# A nanobody against a Microvirga DUF6894 protein

The starting design is a 120-residue nanobody, and its target is a DUF6894 domain-containing protein from Microvirga. It has no well-defined placement on that target, so its residues cannot be assigned reliable contacts. All structures and binding outcomes here are computed, and none has been checked by experiment.

Target sequence: MPRYVFNASSGICFAQEFEIHHFANLETACHEAHRVAKRFRAYLPRNLRQETLMVEIVEEAGQESAILRLEAPF

Starting nanobody: DVQLVESGGGLVQPGGSLRLSCAASGDIRFILKMGWYRQAPGKQRELVATIESDGDIDYADSVKGRFTISRDNAKNTVYLQMNSLRPEDTAVYYCNALAYTSSGYLDAYWGQGTLVTVSS

The two are predicted to dock like this:
């Protein structure tokens, strides 16, 4: 199964290769992106939890990628 | 670009039924999730029901057992069957979709809303 790299960021915090998972395709990998974002937010200092989160999903051996942008929670 | 078009709203008596439809069209590579939100006057928009492309469904507690969400993947269309309607269900109902487009972004798209009024 293809490997998907999840890069996460919030403001000035950036975590390259925050998580790596195996999925059949990009659509399946994108279902995990919300959970990855939630886990990344839990690691952030309180003053950074109000910023927009970005999760980039990259197929390691391919050309496909997606970017999930999450505004601060309400 | 992605367009969502809702239909099926209207005026209905308490205990009645309505079926809402929402069709998505445009620059769509895939739709990860579709759903319905509602907003009553003076209140925040709240979740009603969502359905993910893998079949996972979630309902707000206030509508469980009365509302049923379903999806026609071939038509990129989501439905909300609303039964046993109450005056408290009166709101503008919005369709929502989380869609992946040629831009490379997974973004949320919203319809313009359809009014549901439950009143004697």
């Amino acid at each position: 199964m293809p490997r998907y790299v999840f890069n996460a960021s919030s403001g000035i915090c950036f975590a390259q290769e925050f998580e790596i998972h195996h999925f059949a395709n990009l659509e399946t990998a994108c279902h995990e992106a919300h959970r990855v974002a939630k886990r990344f937010r839990a690691y952030l200092p309180r003053n950074l939890r109000q910023e927009t989160l970005m999760v980039e999903i990259v197929e390691e051996a391919g050309q496909e990628s997606a970017i999930l942008r999450l505004e601060a929670p309400f | 670009d992605v367009q969502l078009v809702e239909s099926g709203g209207g005026l209905v008596q308490p205990g009645g039924s309505l079926r809402l439809s929402c069709a998505a069209s445009g620059d769509i590579r895939f739709i990860l999730k579709m759903g319905w939100y509602r907003q009553a006057p003076g209140k925040q928009r709240e979740l009603v029901a969502t359905i993910e492309s893998d079949g996972d469904i979630d309902y707000a507690d206030s509508v469980k057992g009365r509302f049923t969400i379903s999806r026609d993947n071939a038509k990129n269309t989501v439905y909300l069957q609303m039964n046993s309607l109450r005056p408290e269900d009166t709101a503008v109902y919005y369709c929502n979709a989380l869609a992946y487009t040629s831009s490379g972004y997974l973004d949320a798209y919203w319809g313009q809303g359809t009014l549901v009024t439950v009143s004697s």

Numbering is sequential along each chain and follows no antibody scheme. Every edit is to the nanobody, and each step is compared with the parent sequence, the best design up to that point.

## Step 1: leucine 32 to arginine, glycine 104 to proline

CDR1 gains a positive charge, and CDR3 trades a flexible residue for a rigid one. Predicted binding is reduced. With the placement still uncertain, contacts cannot explain why.

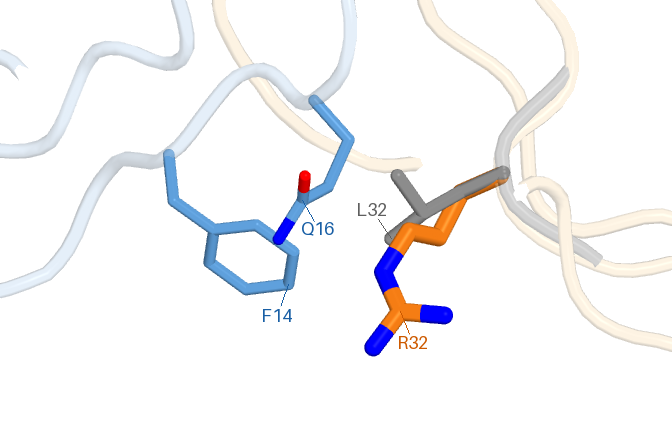
Leucine 32 to arginine near target Phe14 and Gln16, with the parent overlaid on the variant's pose (old side chain gray, new orange, target residues blue). Here and below, any dashes link polar atoms that lie close in one sampled model; some don't hold up in repeat predictions, and the text doesn't count them.

## Step 2: glutamate 52 to tyrosine

An aromatic ring replaces a CDR2 acid that has no established partner. The variant is predicted to bind worse. It remains poorly placed, so lost charge and added bulk are both possible causes.

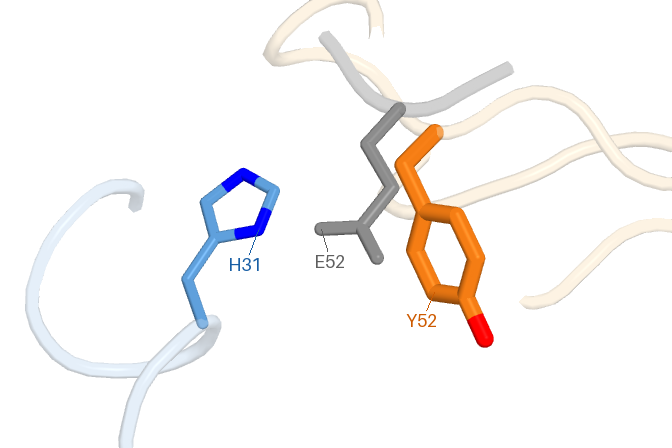
Glutamate 52 to tyrosine beside target His31.

## Step 3: leucine 32 to tyrosine

The CDR1 leucine becomes larger and more polar. Predicted affinity is lower, and no dependable pose emerges to suggest a reason.

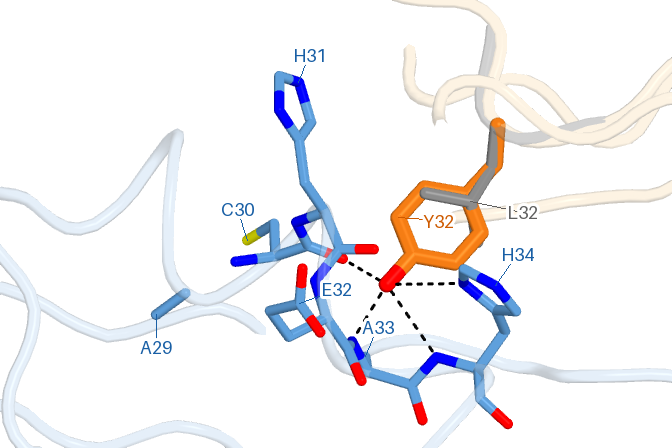
Leucine 32 to tyrosine near target Ala29 through His34, with the parent overlaid on the variant's pose.

## Step 4: arginine 29 to asparagine, phenylalanine 30 to arginine

Together these edits shift a positive charge along CDR1 and remove an aromatic ring. The pair reduces predicted binding. The interface stays undefined, and the two effects cannot be separated.

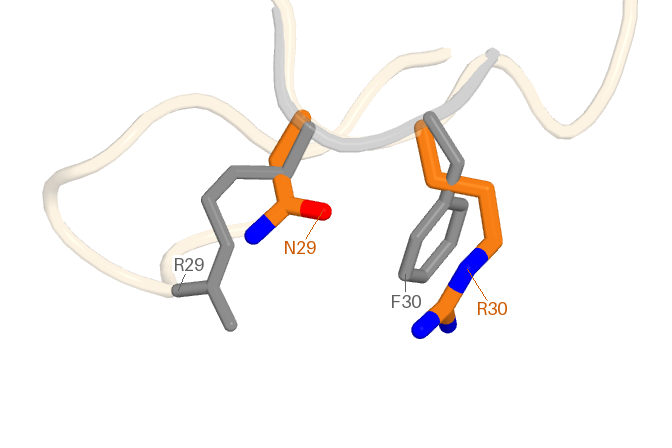
Arginine 29 to asparagine and phenylalanine 30 to arginine, with the parent overlaid on the variant's pose and no target residue close enough to draw.

## Step 5: phenylalanine 30 to tyrosine, glycine 104 to histidine

The CDR1 ring gains a hydroxyl, while the CDR3 glycine acquires a side chain. Predicted affinity is lower, with no trustworthy contacts to interpret.

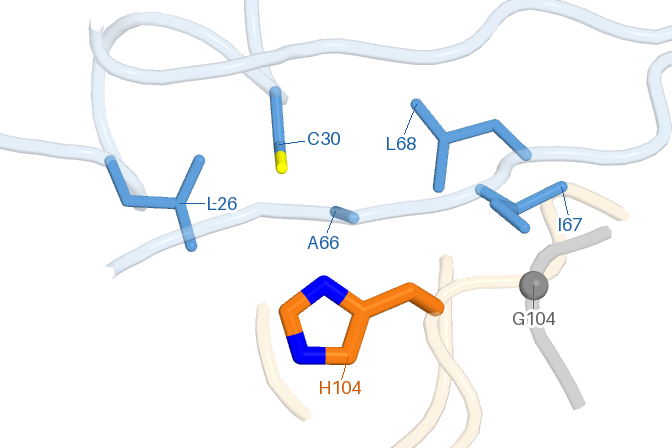
Glycine 104 to histidine near target Leu26, Cys30 and Ala66 through Leu68, with the parent overlaid on the variant's pose.

## Step 6: tyrosine 105 to lysine

A flexible, positively charged chain replaces a broad aromatic face in CDR3. This design is predicted to bind worse, and its orientation remains unresolved.

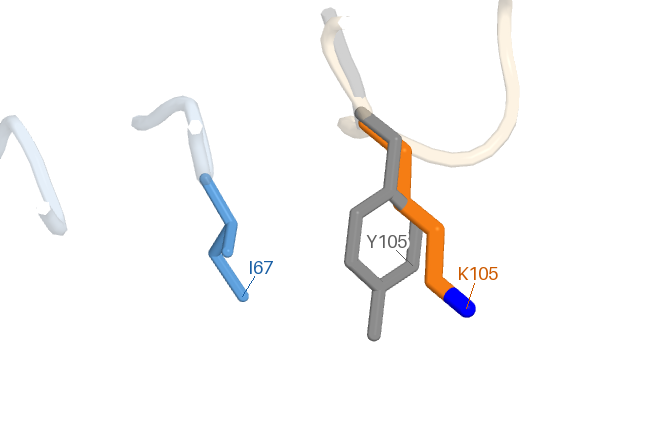
Tyrosine 105 to lysine beside target Ile67.

## Step 7: phenylalanine 30 to tyrosine, tyrosine 100 to arginine

The extra CDR1 hydroxyl now comes with a positive charge in CDR3. Predicted binding is reduced. The pose is too uncertain to implicate either edit.

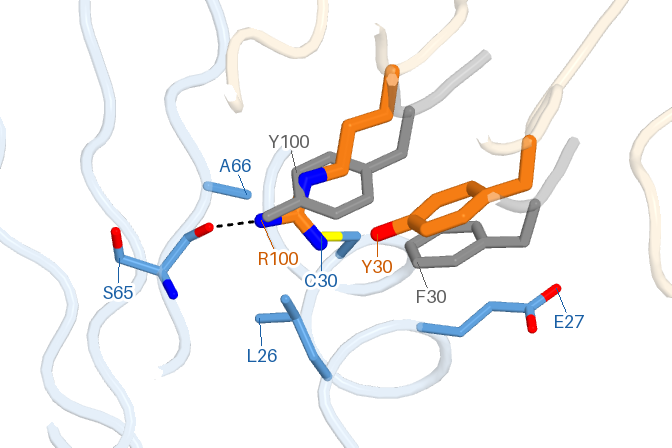
Phenylalanine 30 to tyrosine and tyrosine 100 to arginine with target Leu26, Glu27, Cys30, Ser65 and Ala66.

## Step 8: serine 53 to valine, leucine 106 to tyrosine

CDR2 loses a hydroxyl, and a CDR3 leucine becomes aromatic. The result is lower predicted affinity, without a settled interface to account for it.

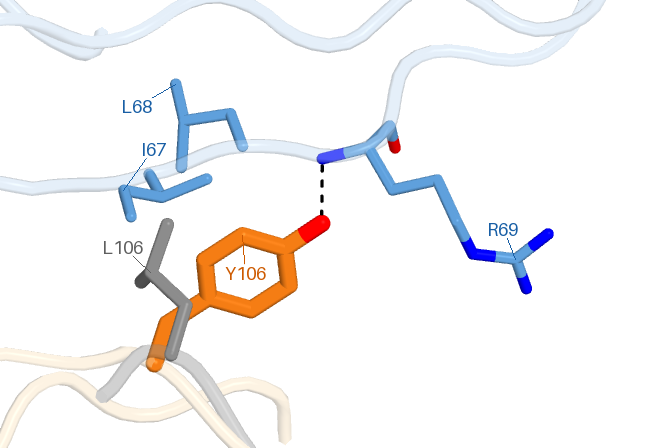
Leucine 106 to tyrosine near target Ile67, Leu68 and Arg69, with the parent overlaid on the variant's pose.

## Step 9: phenylalanine 30 to proline, leucine 98 to arginine

Proline constrains the CDR1 backbone, and arginine puts a charge near the base of CDR3. The variant is predicted to bind worse. Losing two hydrophobic side chains may matter, but there is no firm geometry to support that.

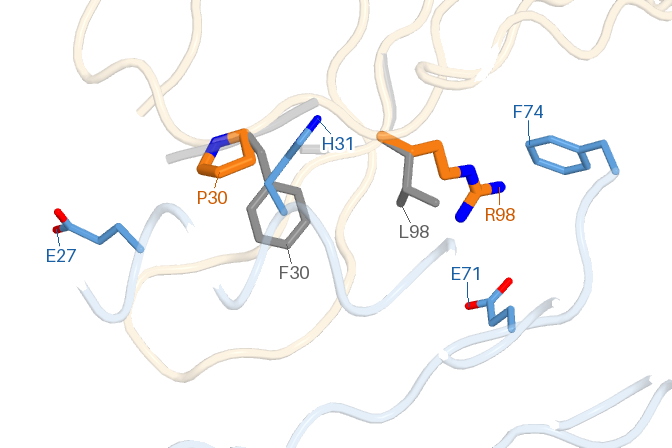
Phenylalanine 30 to proline and leucine 98 to arginine near target Glu27, His31, Glu71 and Phe74, with the parent overlaid on the variant's pose.

## Step 10: tyrosine 105 to arginine

The CDR3 ring gives way to a long chain with a flat, charged tip. Predicted binding is reduced. As with lysine, this suggests that the ring is useful, though its partners are unknown.

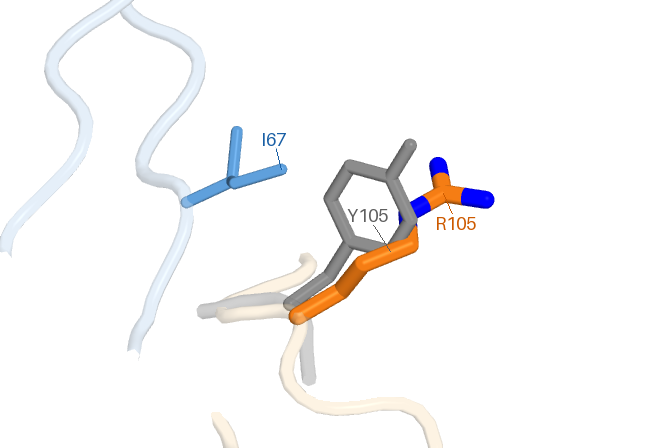
Tyrosine 105 to arginine beside target Ile67.

## Step 11: leucine 98 to methionine

Near the base of CDR3, a branched hydrophobic side chain with no assigned contacts becomes longer and more pliable. Predicted affinity is higher, and this variant becomes the parent sequence.

The nanobody now has a pose we can read. CDR1 and CDR2 meet the target helix around Glu27 and His31, while CDR3 runs along the target strand from Ser65 to Arg69. Met98 itself makes no consistent target contact, so its benefit may be indirect, perhaps through the way CDR3 is seated.

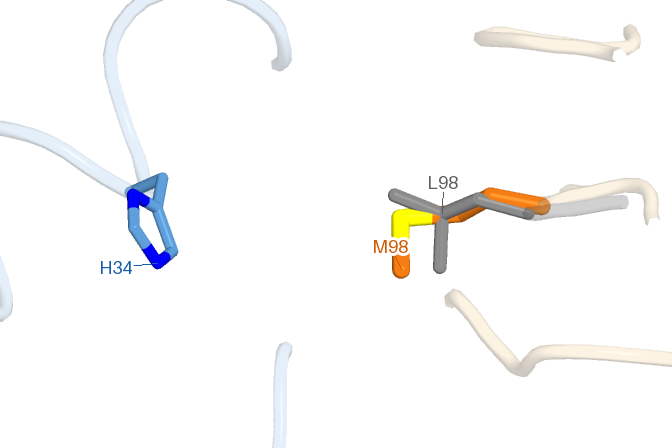
Leucine 98 to methionine near target His34.

## Step 12: tyrosine 105 to arginine

In the new parent, Tyr105 rests against target Ile67 and Arg69. With arginine here, predicted affinity is much lower, and the defined pose disappears. A ring can cover the nonpolar parts of both target side chains, whereas arginine probably packs less well and brings like charge close to Arg69.

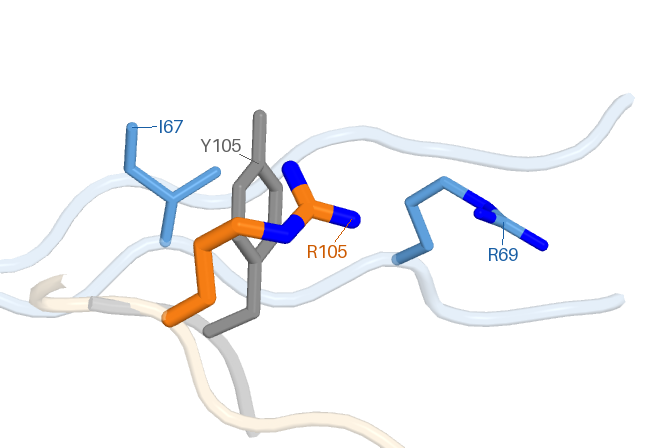
Tyrosine 105 to arginine with target Ile67 and Arg69.

## Step 13: tyrosine 105 to tryptophan, alanine 108 to aspartate

Both edits lie in CDR3, where Tyr105 covers target Ile67 and Arg69 and Ala108 has no persistent partner. Predicted binding is improved, and both are carried forward.

Trp105 keeps those contacts and also reaches target Met54. Asp108 makes no steady contact, and the salt bridge from binder Arg29 to target Glu64 is lost. The larger ring is a plausible source of the gain, but neither edit is tested alone.

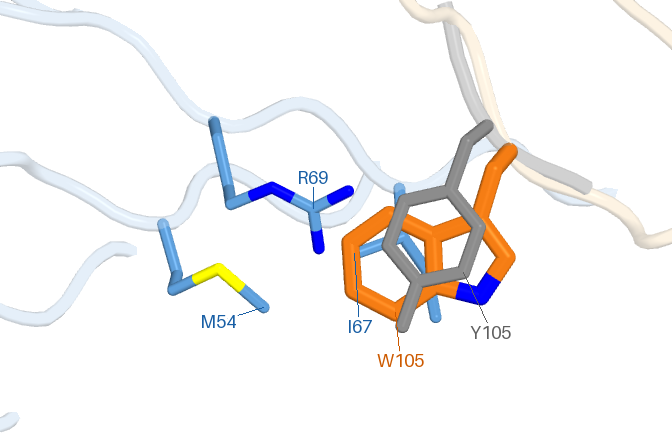
Tyrosine 105 to tryptophan with target Met54, Ile67 and Arg69.

## Step 14: isoleucine 31 to phenylalanine, tyrosine 100 to asparagine

Ile31 in CDR1 only grazes target Glu27. Tyr100 in CDR3 lies against target Leu26, Ser65 and Ala66 and hydrogen-bonds to the Ser65 backbone. The double variant is predicted to bind far worse and can no longer be placed reliably. Asparagine may be too small and polar for this patch, or phenylalanine may disturb CDR1.

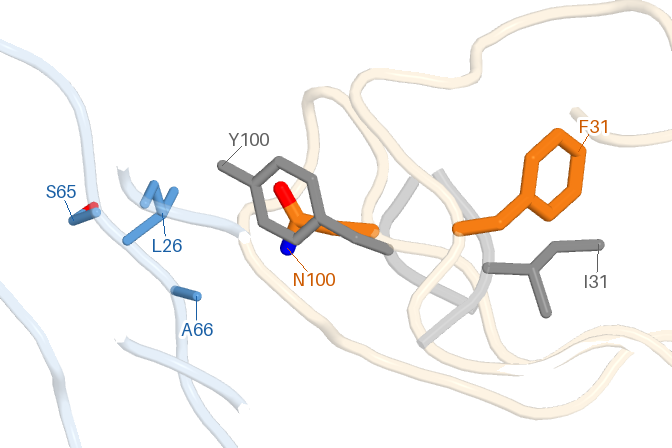
Tyrosine 100 to asparagine and isoleucine 31 to phenylalanine with target Leu26, Ser65 and Ala66.

## Step 15: serine 53 to histidine, tyrosine 100 to leucine

Ser53 in CDR2 hydrogen-bonds to target Glu27 and His31, while Tyr100 spans the target's helix and strand. Predicted binding is greatly reduced.

His53 merely brushes the serine's partners, Leu100 touches only target Ala66, and binder Asp54 loses its contact with target His31. Binder Arg29 regains target Glu64 and binder Met98 meets target His34, but the lost hydrogen bonds and packing seem to outweigh these gains.

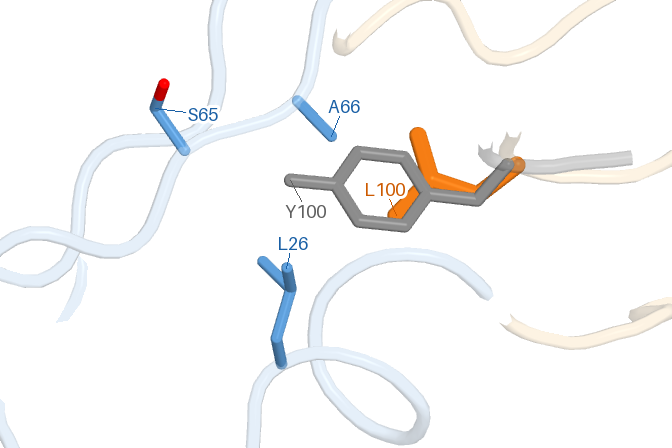
Tyrosine 100 to leucine with target Leu26, Ser65 and Ala66.

## Step 16: phenylalanine 30 to methionine

Phe30 in CDR1 sits on Leu26, Glu27 and Cys30 of the target helix. Methionine gives a much lower predicted affinity, and the placement becomes uncertain. Since both residues are hydrophobic, the ring's flat, rigid shape is probably what suits this surface.

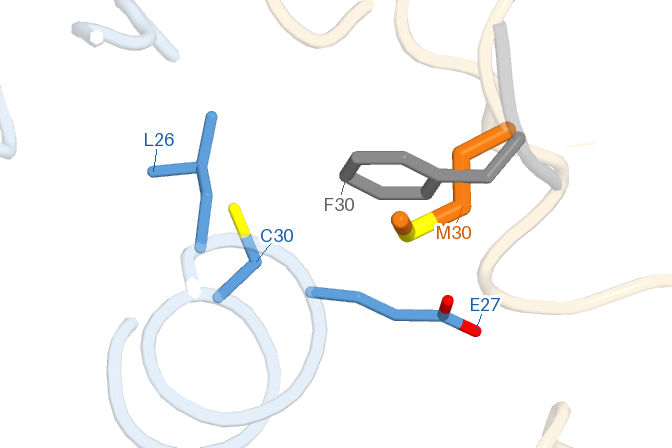
Phenylalanine 30 to methionine near target Leu26, Glu27 and Cys30, with the variant overlaid on the parent's pose.

## Step 17: phenylalanine 30 to arginine, glycine 104 to tyrosine

Phe30 covers the same helical patch, and Gly104 in CDR3 makes a main-chain hydrogen bond with the backbone of target Ile67. This variant is predicted to bind far worse, and no clear pose survives. Removing the ring could be enough, though a bulky residue at 104 may also obstruct the close approach of the backbones.

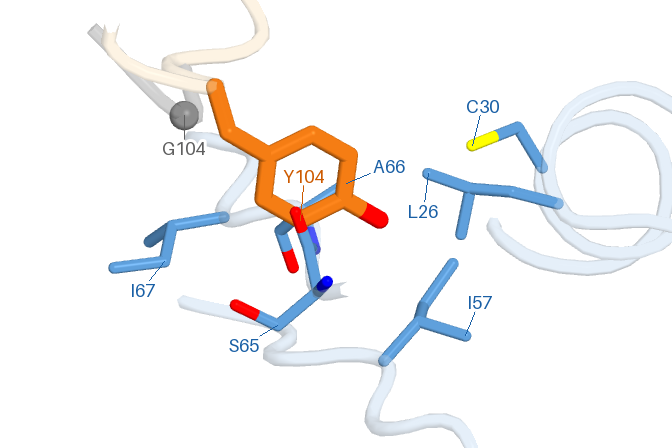
Glycine 104 to tyrosine near target Leu26, Cys30, Ile57 and Ser65 through Ile67, with the variant overlaid on the parent's pose.

## Step 18: lysine 33 to isoleucine, tyrosine 100 to leucine

Lys33 in CDR1 has no regular target partner, whereas Tyr100 contacts target Leu26, Ser65 and Ala66. Predicted affinity is higher, and both edits enter the parent sequence.

Ile33 packs against target His34, while Leu100 retains only Ala66 and gives up the backbone hydrogen bond. The salt bridge from binder Arg29 to target Glu64 returns, and framework Tyr37 and Arg45 meet target Phe74.

Step 15 put the same leucine into the same parent, so the difference between these variants lies at positions 33 and 53. Nonpolar packing at 33 and intact hydrogen bonds at 53 offer a likely explanation. Whether leucine itself helps remains open.

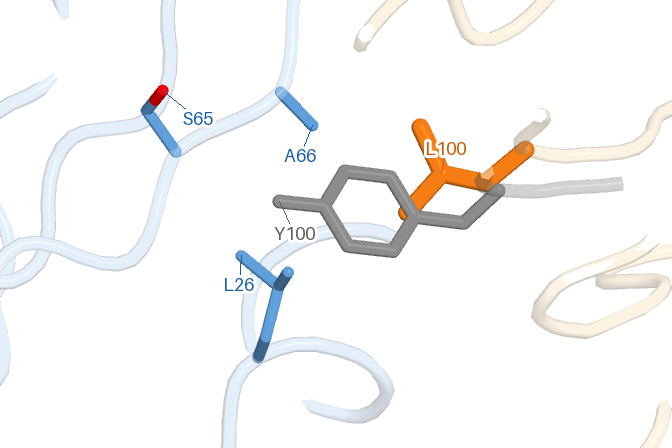
Tyrosine 100 to leucine with target Leu26, Ser65 and Ala66.

## Step 19: serine 53 to lysine

Ser53 still hydrogen-bonds to target Glu27 and His31. Predicted binding is essentially unchanged with lysine, and the parent keeps serine. Lys53 lies against target Glu27 and forms a salt bridge with it, but the serine's hydrogen bonds go, as does binder Glu52's packing on target His31. The trade appears roughly even.

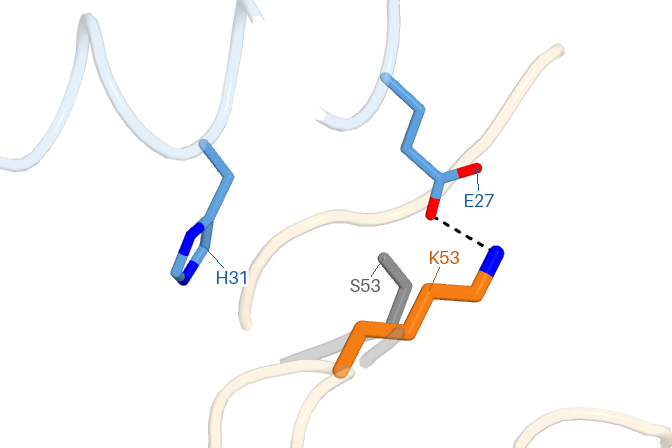
Serine 53 to lysine with target Glu27 and His31.

## The resulting design

The best design comes from step 18 and carries lysine 33 to isoleucine, leucine 98 to methionine, tyrosine 100 to leucine, tyrosine 105 to tryptophan and alanine 108 to aspartate. It is predicted to bind far better than the start, with moderate confidence in the modelled interface.

Final nanobody: DVQLVESGGGLVQPGGSLRLSCAASGDIRFILIMGWYRQAPGKQRELVATIESDGDIDYADSVKGRFTISRDNAKNTVYLQMNSLRPEDTAVYYCNAMALTSSGWLDDYWGQGTLVTVSS

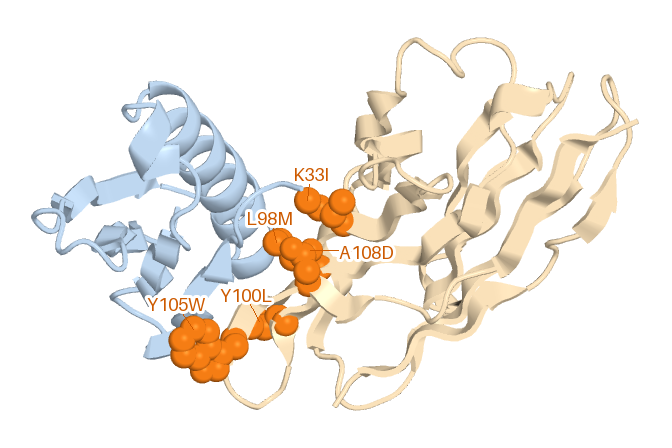
The whole final complex, with the target pale blue, the binder pale orange and side chains that differ from the start as orange spheres.

## What this target wants from a binder

Along the target strand, the predictions favor backbone pairing flanked by hydrophobic side chains. Binder Gly104 and Leu106 hydrogen-bond to the main chain of target Ile67, and Leu106 also pairs with Arg69 while packing against Cys30 and Leu68. A large aromatic at binder 105 covers target Met54, Ile67 and Arg69, and a leucine at 100 meets Ala66. Salt bridges secure both ends, from binder Arg29 to target Glu64 and from binder Asp107 to target Arg69.

On the helix, they favor phenylalanine at binder 30 against target Glu27 and Cys30, leucine at 32 against Cys30 and His31, and nonpolar residues at 33 and 98 against His34, with methionine preferred to leucine at 98. Target Glu27 and His31 suit polar partners such as binder Glu52 and Ser53, with lysine about as good at 53. Framework Tyr37, Arg45 and Trp110 complete the interface around target Phe74.

The clearest things to avoid are a positive charge at binder 105 and loss of the ring at 30. Replacing Gly104, or putting asparagine or arginine at 100 or histidine or valine at 53, also accompanies lower predicted affinity, though that evidence comes only from paired edits.